The site on this DUF2536 family protein from Bacillaceae poses a mixed chemical problem: nonpolar side chains from a helix and neighbouring strands lie among acidic ones, so a binder must cover greasy surface without stranding charges away from water.

Target sequence: MLISSNTLKDKVEFFEANDLSTLEKQIAKKIDDNQAIMLEVHHVSHEVTIEPKTGKKVYSAVVHFKGVK

Starting antibody Fv: VH: QVQLQESGPGLVKPSETLSLTCSVSGASISDAGSIWIRQPAGKGLEWIGRFFVGVEPKYNPSLRSRVTMSVDTSKNQFSLKLTSVTAADTAVYYCARTSPEQPNTNRYPYWGQGTLVTVSS VL: DIQMTQSPATLSASVGDRVSITCRASQSVILSLAWYQQKPGKAPKLLIYKADNLQSGVPSRFSGSGSGSEFTLTISSLQPDDFAIYYCQQTLLLPTTFGQGTKVEIK

Here is the predicted structure of the unmutated complex.
């Protein structure tokens, strides 16, 4: 079974960026790509964490895409 | 050019079922999403549900227990039923449609003219 | 559900003015935000999608900006034809939801 052959089943996508604007653009592009294969956003979670060693902010999100068919 | 036209009774008695049909010309309903949206007088827009031919409909949770959408592909029409209506269901009802180039989106470039449905004794 | 709040409720301006309408979401909608214009007795007309993309056939004096939970519709030079009610819509999650509207009146 090809893993990618289940484009109409749920997908969970992980995103990470160094600033919020970059994160939003990454997610928006994936929303567009997945809508083209009949996947729609079901849930979004977002976190900002601090890298322990560097003190830099890391912006992350998990997006659950649900198959329309 | 794509055109959508709502039709159905303009007056419905309380507790009865509101039934509307949207006729689509200039495009196939199989190529895009079919949507119902309503607007009470002087108020904002409320999404009712979305239907793709061959796909389980999605409904607004606030109406889910009372709403059914259906399609007749041979007539190029889709329909709305809303059961157990009250005065709160009085509104202008619009059918709408997504772009066939990006059919799985929640933005609506095509709308019918709207039809007023009044719920009154 | 994601709640959408518009401000102001009513905006009075003169022909030629630059006007802006704000839409706030109860949680981030990323860039998934549309704007509609509605004139009395007519269906809404899609103006802007994905926050800042102009719908085909919409005059270039309309523009959108913002991301996350705050968005703005701007009309750079108000025309008499722009007298209408404007709605934002979050297009990220079902049920898709609309703001309560902003009425633009021309003085």
């Amino acid at each position: 079974m090809l893993i990618s052959s289940n484009t109409l089943k749920d997908k969970v996508e992980f995103f990470e960026a160094n600033d919020l604007s970059t994160l939003e653009k990454q997610i928006a592009k994936k929303i567009d790509d997945n809508q083209a294969i009949m996947l729609e956003v079901h849930h979004v979670s977002h976190e900002v964490t601090i890298e322990p060693k560097t003190g830099k902010k890391v912006y992350s999100a998990v997006v659950h895409f649900k198959g329309v068919k | 050019q794509v055109q959508l036209q709502e039709s159905g009774p303009g007056l419905v008695k309380p507790s009865e079922t509101l039934s509307l049909t949207c006729s689509v010309s200039g495009a196939s309903i199989s190529d895009a999403g079919s949507i119902w949206i309503r607007q009470p007088a002087g108020k904002g827009l409320e999404w009712i549900g979305r239907f793709f031919v061959g796909v389980e409909p999605k409904y607004n949770p606030s109406l889910r227990s009372r709403v059914t959408m259906s399609v007749d592909t041979s007539k190029n029409q889709f329909s709305l039923k809303l059961t157990s209506v009250t005065a709160a269901d009085t509104a202008v009802y619009y059918c709408a449609r997504t772009s066939p180039e990006q059919p799985n989106t929640n933005r609506y470039p095509y709308w019918g003219q709207g039809t007023l449905v009044t719920v009154s004794s | 559900d994601i709640q959408m709040t518009q401000s102001p409720a009513t905006l009075s301006a003169s022909v030629g003015d630059r006007v802006s309408i704000t839409c706030r979401a109860s949680q981030s909608v990323i860039l998934s935000l549309a704007w509609y214009q509605q004139k009395p007795g007519k269906a809404p007309k899609l103006l802007i999608y994905k926050a800042d993309n102009l719908q085909s056939g919409v005059p270039s004096r309309f523009s959108g900006s913002g991301s996350g939970s705050e968005f703005t519709l701007t009309i750079s030079s108000l025309q008499p034809d722009d007298f209408a009610i404007y709605y934002c819509q979050q297009t990220l999650l079902l049920p898709t939801t609309f703001g309560q509207g902003t009425k633009v009146e021309i003085k």

All structures and binding outcomes here are computed rather than measured. Numbering runs sequentially along each chain, not by an antibody scheme. Binder residues are marked heavy or light; all others belong to the target.

## Variant 1

Heavy V55→E, K58→H and N104→W are combined. Heavy V55 rests on target V68 and K69, heavy K58 grazes E40, and heavy N104 hydrogen-bonds to Q35 and L39 while touching M38. This variant is predicted to be a far worse binder than the starting design. No reliable binding geometry emerges, and no single substitution can be blamed.

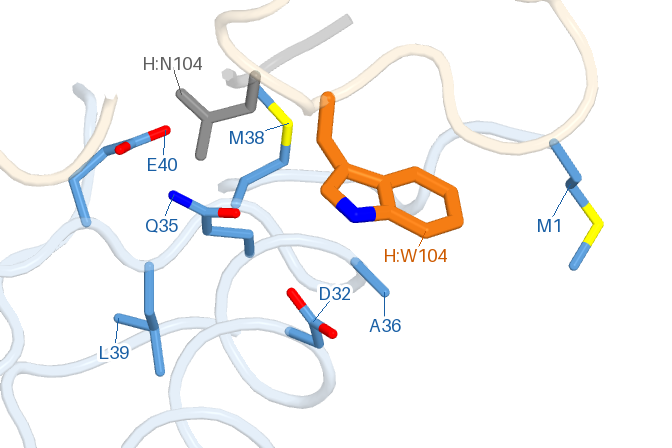
Heavy N104→W, with the old side chain gray, the new one orange and target residues including Q35, M38 and L39 blue. Dashes in these pictures mark polar contacts in a single prediction; the discussion ignores those that don't recur across predictions.

## Variant 2

Heavy N104→Q accompanies heavy R50→Y and light K50→H, which replace the salt-bridge partners of target E40 and D32, respectively. As modelled, the variant binds far worse than the current lead. Its placement is uncertain, plausibly because two charge pairs disappear together.

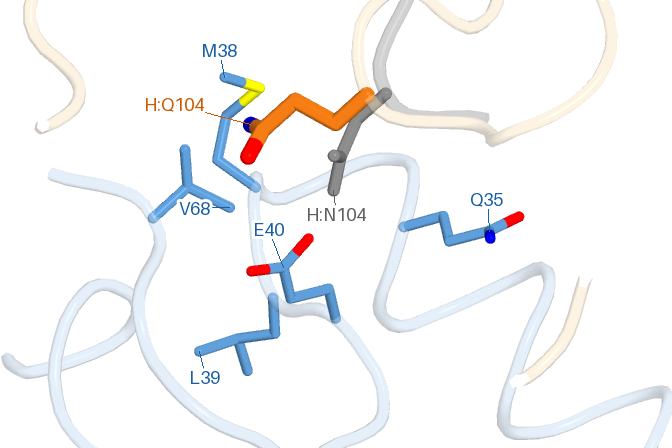
Heavy N104→Q, overlaid on the earlier pose beside target Q35, M38 and L39.

## Variant 3

Heavy N106→L changes a CDR-H3 residue with no lasting target contact. It is expected to improve binding, and this variant becomes the current lead. The leucine only brushes target Q35, but heavy Q102 gains a hydrogen bond to the D32 backbone and heavy P103 settles against A36 and M38, while light G68 loses its bond to E24. The benefit may be indirect, through loop positioning.

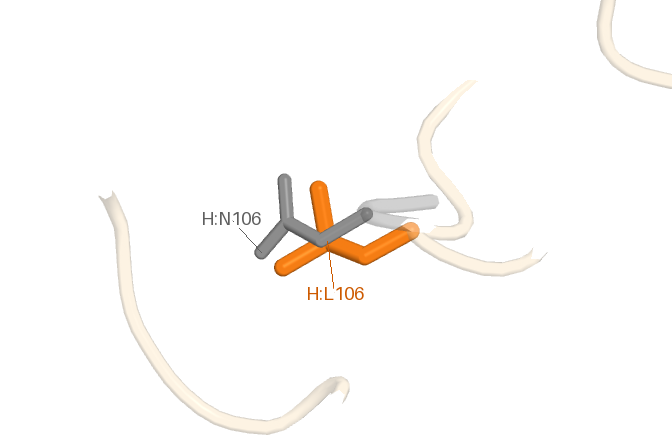
Heavy N106→L, with no target residue near enough to draw.

## Variant 4

In CDR-H2, heavy F52→L, V53→D and V55→Q replace residues touching, respectively, target M38, nothing consistently, and V68. Affinity is estimated to be lower than the current lead's. The glutamine keeps V68, but the leucine scarcely reaches M38, and CDR-H3 loses two hydrogen bonds. Looser packing across both loops may explain the decline.

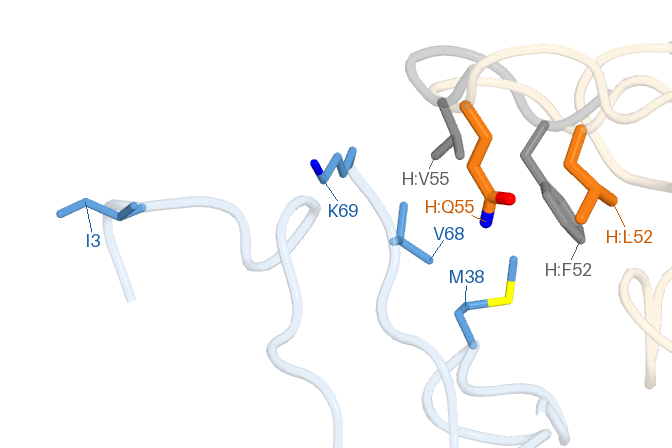
Heavy V55→Q and F52→L near target M38, V68 and K69.

## Variant 5

Heavy Q102→S, L106→G and R107→Y alter CDR-H3, where the glutamine hydrogen-bonds to target D32, the leucine skims Q35 and the arginine pairs with D32. Carrying these, the antibody is probably a weaker binder than the current lead in the model. None of the replacements holds a contact, and heavy P103 leaves A36 and M38, suggesting a less anchored loop.

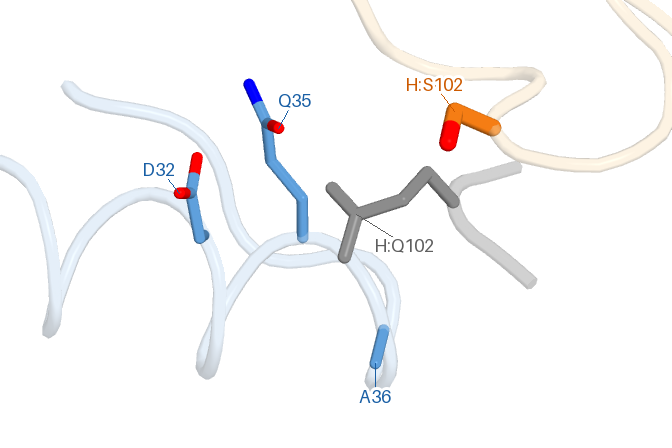
Heavy Q102→S near target D32, Q35 and A36.

## Variant 6

Heavy V55→W, heavy L106→R and light L92→F enlarge residues that meet target V68, Q35 (faintly) and V41. With them, predictions suggest, the binder may well bind far less avidly. The tryptophan reaches the target's N-terminal segment, the arginine pairs with E40 and the phenylalanine adds I31. However, heavy K58 loses a salt bridge to E40 and heavy Q102 its bond to D32, so the added bulk may displace useful interactions.

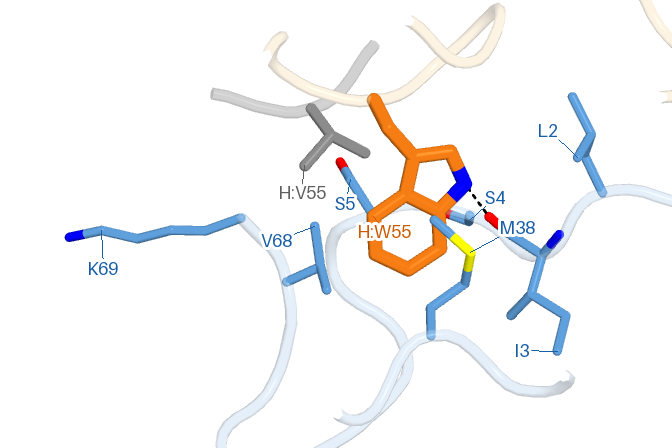
Heavy V55→W near target I3, S4, S5, M38 and V68.

## Variant 7

Heavy R50→G alone removes the CDR-H2 side chain that pairs with target E40. The result is computed to be a far worse binder than the current lead. No dependable pose remains, which suggests that this arginine and its salt bridge anchor the complex.

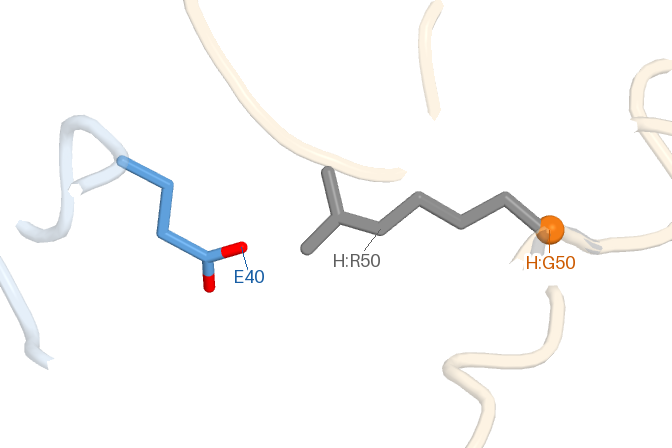
Heavy R50→G, overlaid on the earlier pose beside target E40.

## Variant 8

Heavy N104→L joins light S28→T and L93→I. The asparagine bonds to the target backbone at Q35 and L39, the serine has no stable contact, and light L93 lies against V41 and H42. The variant is predicted to bind better and becomes the current lead.

Heavy L104 spreads over Q35, M38, L39, E40 and V68; light T28 hydrogen-bonds to E24 and touches H46; light I93 keeps the same partners. Broader nonpolar packing may outweigh the lost hydrogen bonds, although the individual contributions cannot be separated.

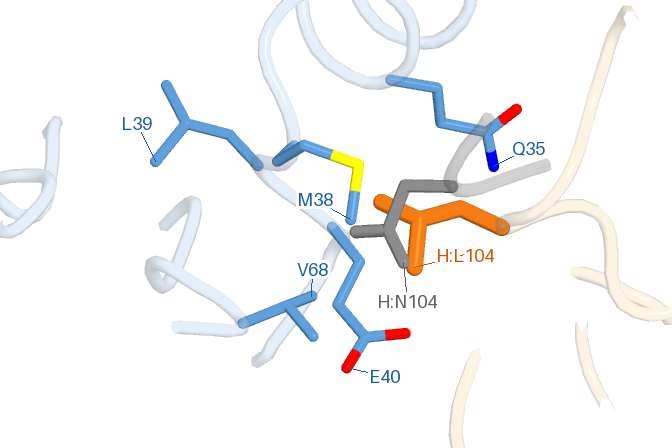
Heavy N104→L among target Q35, M38, L39, E40 and V68.

## Variant 9

Light I30→H replaces a CDR-L1 residue lying along the target helix at E24, I27, A28 and I31. It is expected to weaken binding greatly. Histidine gains a hydrogen bond to H46 but gives up A28 and I31, and light T28 loses its bond to E24. A polar ring probably suits this largely hydrophobic patch poorly.

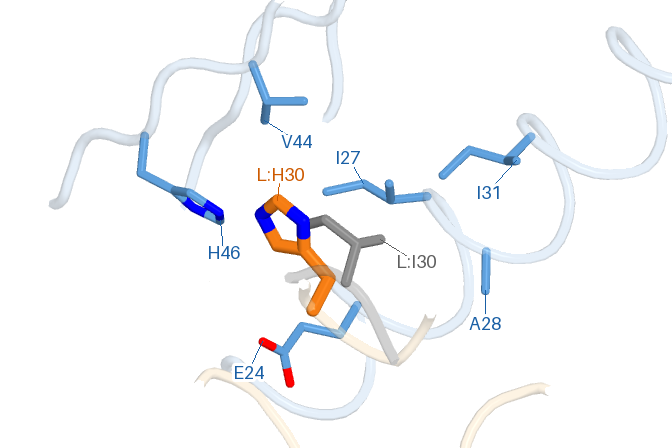
Light I30→H near target E24, I27, I31 and H46.

## Variant 10

Light I30→F revisits that helix contact, alongside light S32→K, whose serine grazes target I31, and heavy R107→E, at a position now lacking steady contact. Estimated affinity is higher than the current lead's, and all three substitutions are carried forward.

Light F30 spans helix residues E24 and I27 and strand residues V44 and H46. Light K32 lies against I31 and forms a salt bridge with D32, while heavy E107 stays unengaged. Both light-chain substitutions look chemically complementary, but neither is tested alone.

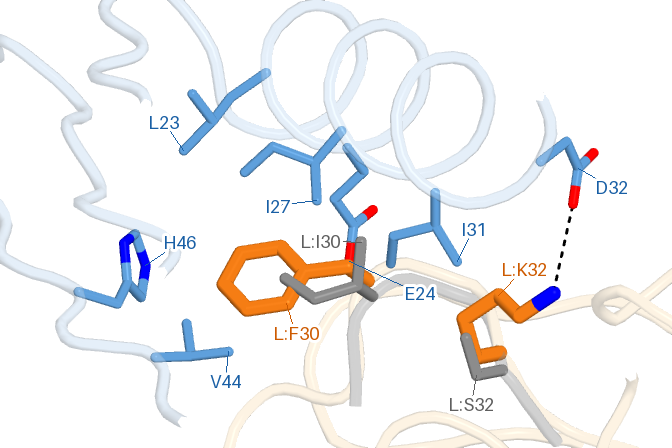
Light I30→F and S32→K near target I27, I31, D32, V44 and H46.

## Variant 11

Heavy R50→H, light L31→N and light L92→W change the partners of target E40, of E24 and K25, and of V41, respectively. Carrying them, the modelled antibody is probably a much weaker binder than the current lead. It finds no well-defined position. Losing the arginine could suffice, as in variant 7.

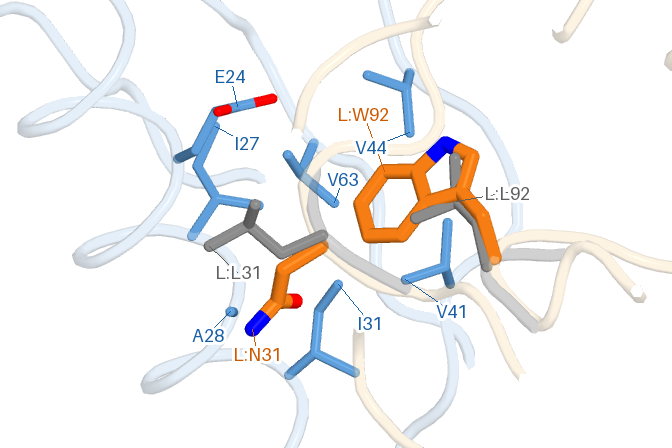
Light L92→W and L31→N, overlaid on the earlier pose near target E24, I31 and V41.

## Variant 12

Light L94→N changes a CDR-L3 residue in marginal contact with target E40. With it, the binder may well bind much as before, by prediction, and the substitution is not retained. Asparagine hydrogen-bonds to E40, perhaps only repaying the cost of shedding water.

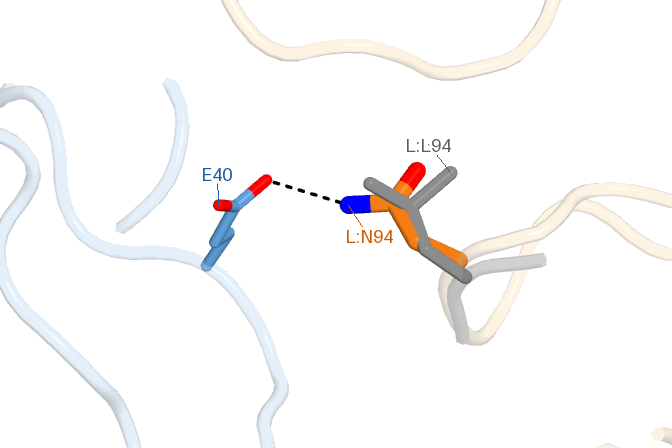
Light L94→N beside target E40.

## Variant 13

Heavy V55→M alters a contact with target V68, while light L31→K and L92→K replace the leucines on E24 and K25 and on V41. The variant is predicted to be a far worse binder than the current lead. Its pose is unresolved; charge may be unwelcome where the leucines packed.

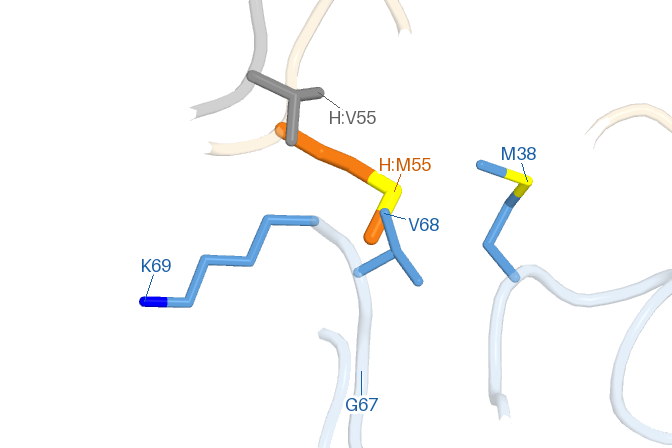
Heavy V55→M, overlaid on the earlier pose near target M38, V68 and K69.

## Variant 14

Heavy L104→I reshapes the residue covering target Q35, M38, L39 and V68, while light F30→Y and L31→F alter neighbours packed around E24. In the model, the variant binds far worse. Most packing persists, although light Y30 loses H46 and the hydrogen bond to E24 passes from light G68 to light S67. These modest shifts do not explain so large a drop.

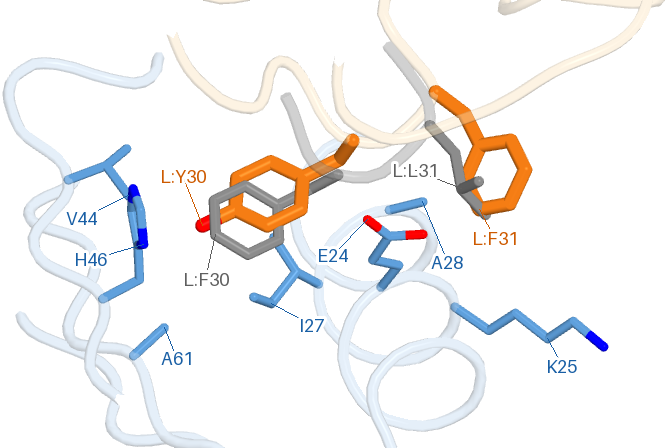
Light F30→Y and L31→F near target E24, K25, I27 and V44.

## Variant 15

Heavy V55→L, light L31→G and light L92→Q replace side chains resting on target V68, on E24 and K25, and on V41. Together they are expected to weaken binding sharply. No trustworthy pose results, possibly because both light-chain leucines and their packing are lost.

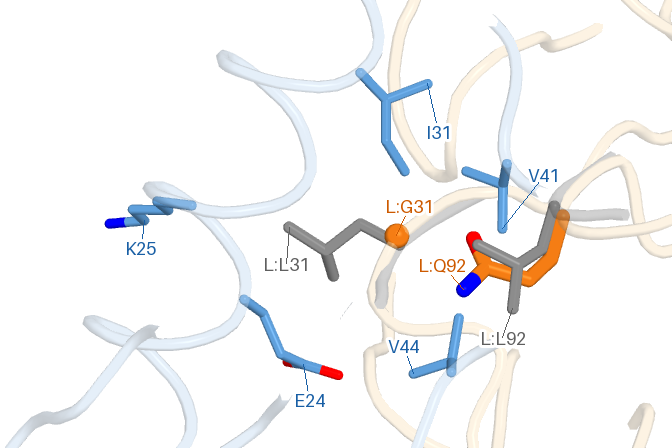
Light L92→Q and L31→G, overlaid on the earlier pose near target E24, K25 and V41.

## What the predictions favor

Variant 10 is the best design overall, predicted to bind far better than the start. It carries heavy N104→L, N106→L and R107→E, with light S28→T, I30→F, S32→K and L93→I.

Final sequence: VH: QVQLQESGPGLVKPSETLSLTCSVSGASISDAGSIWIRQPAGKGLEWIGRFFVGVEPKYNPSLRSRVTMSVDTSKNQFSLKLTSVTAADTAVYYCARTSPEQPLTLEYPYWGQGTLVTVSS VL: DIQMTQSPATLSASVGDRVSITCRASQTVFLKLAWYQQKPGKAPKLLIYKADNLQSGVPSRFSGSGSGSEFTLTISSLQPDDFAIYYCQQTLILPTTFGQGTKVEIK

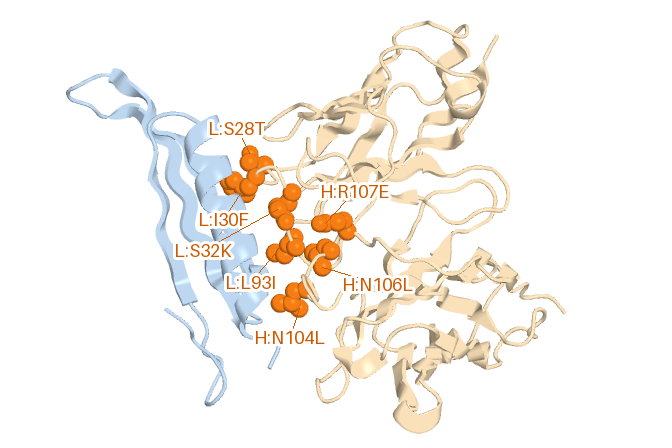
The final complex, with the target pale blue, the binder pale orange and side chains differing from the start as orange spheres.

The predictions favor positive partners for the target's acids: heavy R50 for E40, and light K32 and K50 for D32. Around these they favor hydrophobic packing, with light F30 between helix and strand, light L31 on the helix, heavy L104 over M38 and L39, light L92 and I93 on V41, and heavy F52 and V55 on V68. Leucine is also preferred to asparagine at heavy 106, despite little direct contact.

The clearest things to avoid are removing heavy R50 and placing histidine at light 30. Every replacement of heavy V55, light L31 or light L92 also accompanies weaker predicted binding, though always alongside other substitutions. Extra bulk or an added hydrogen bond is no guarantee of a predicted gain.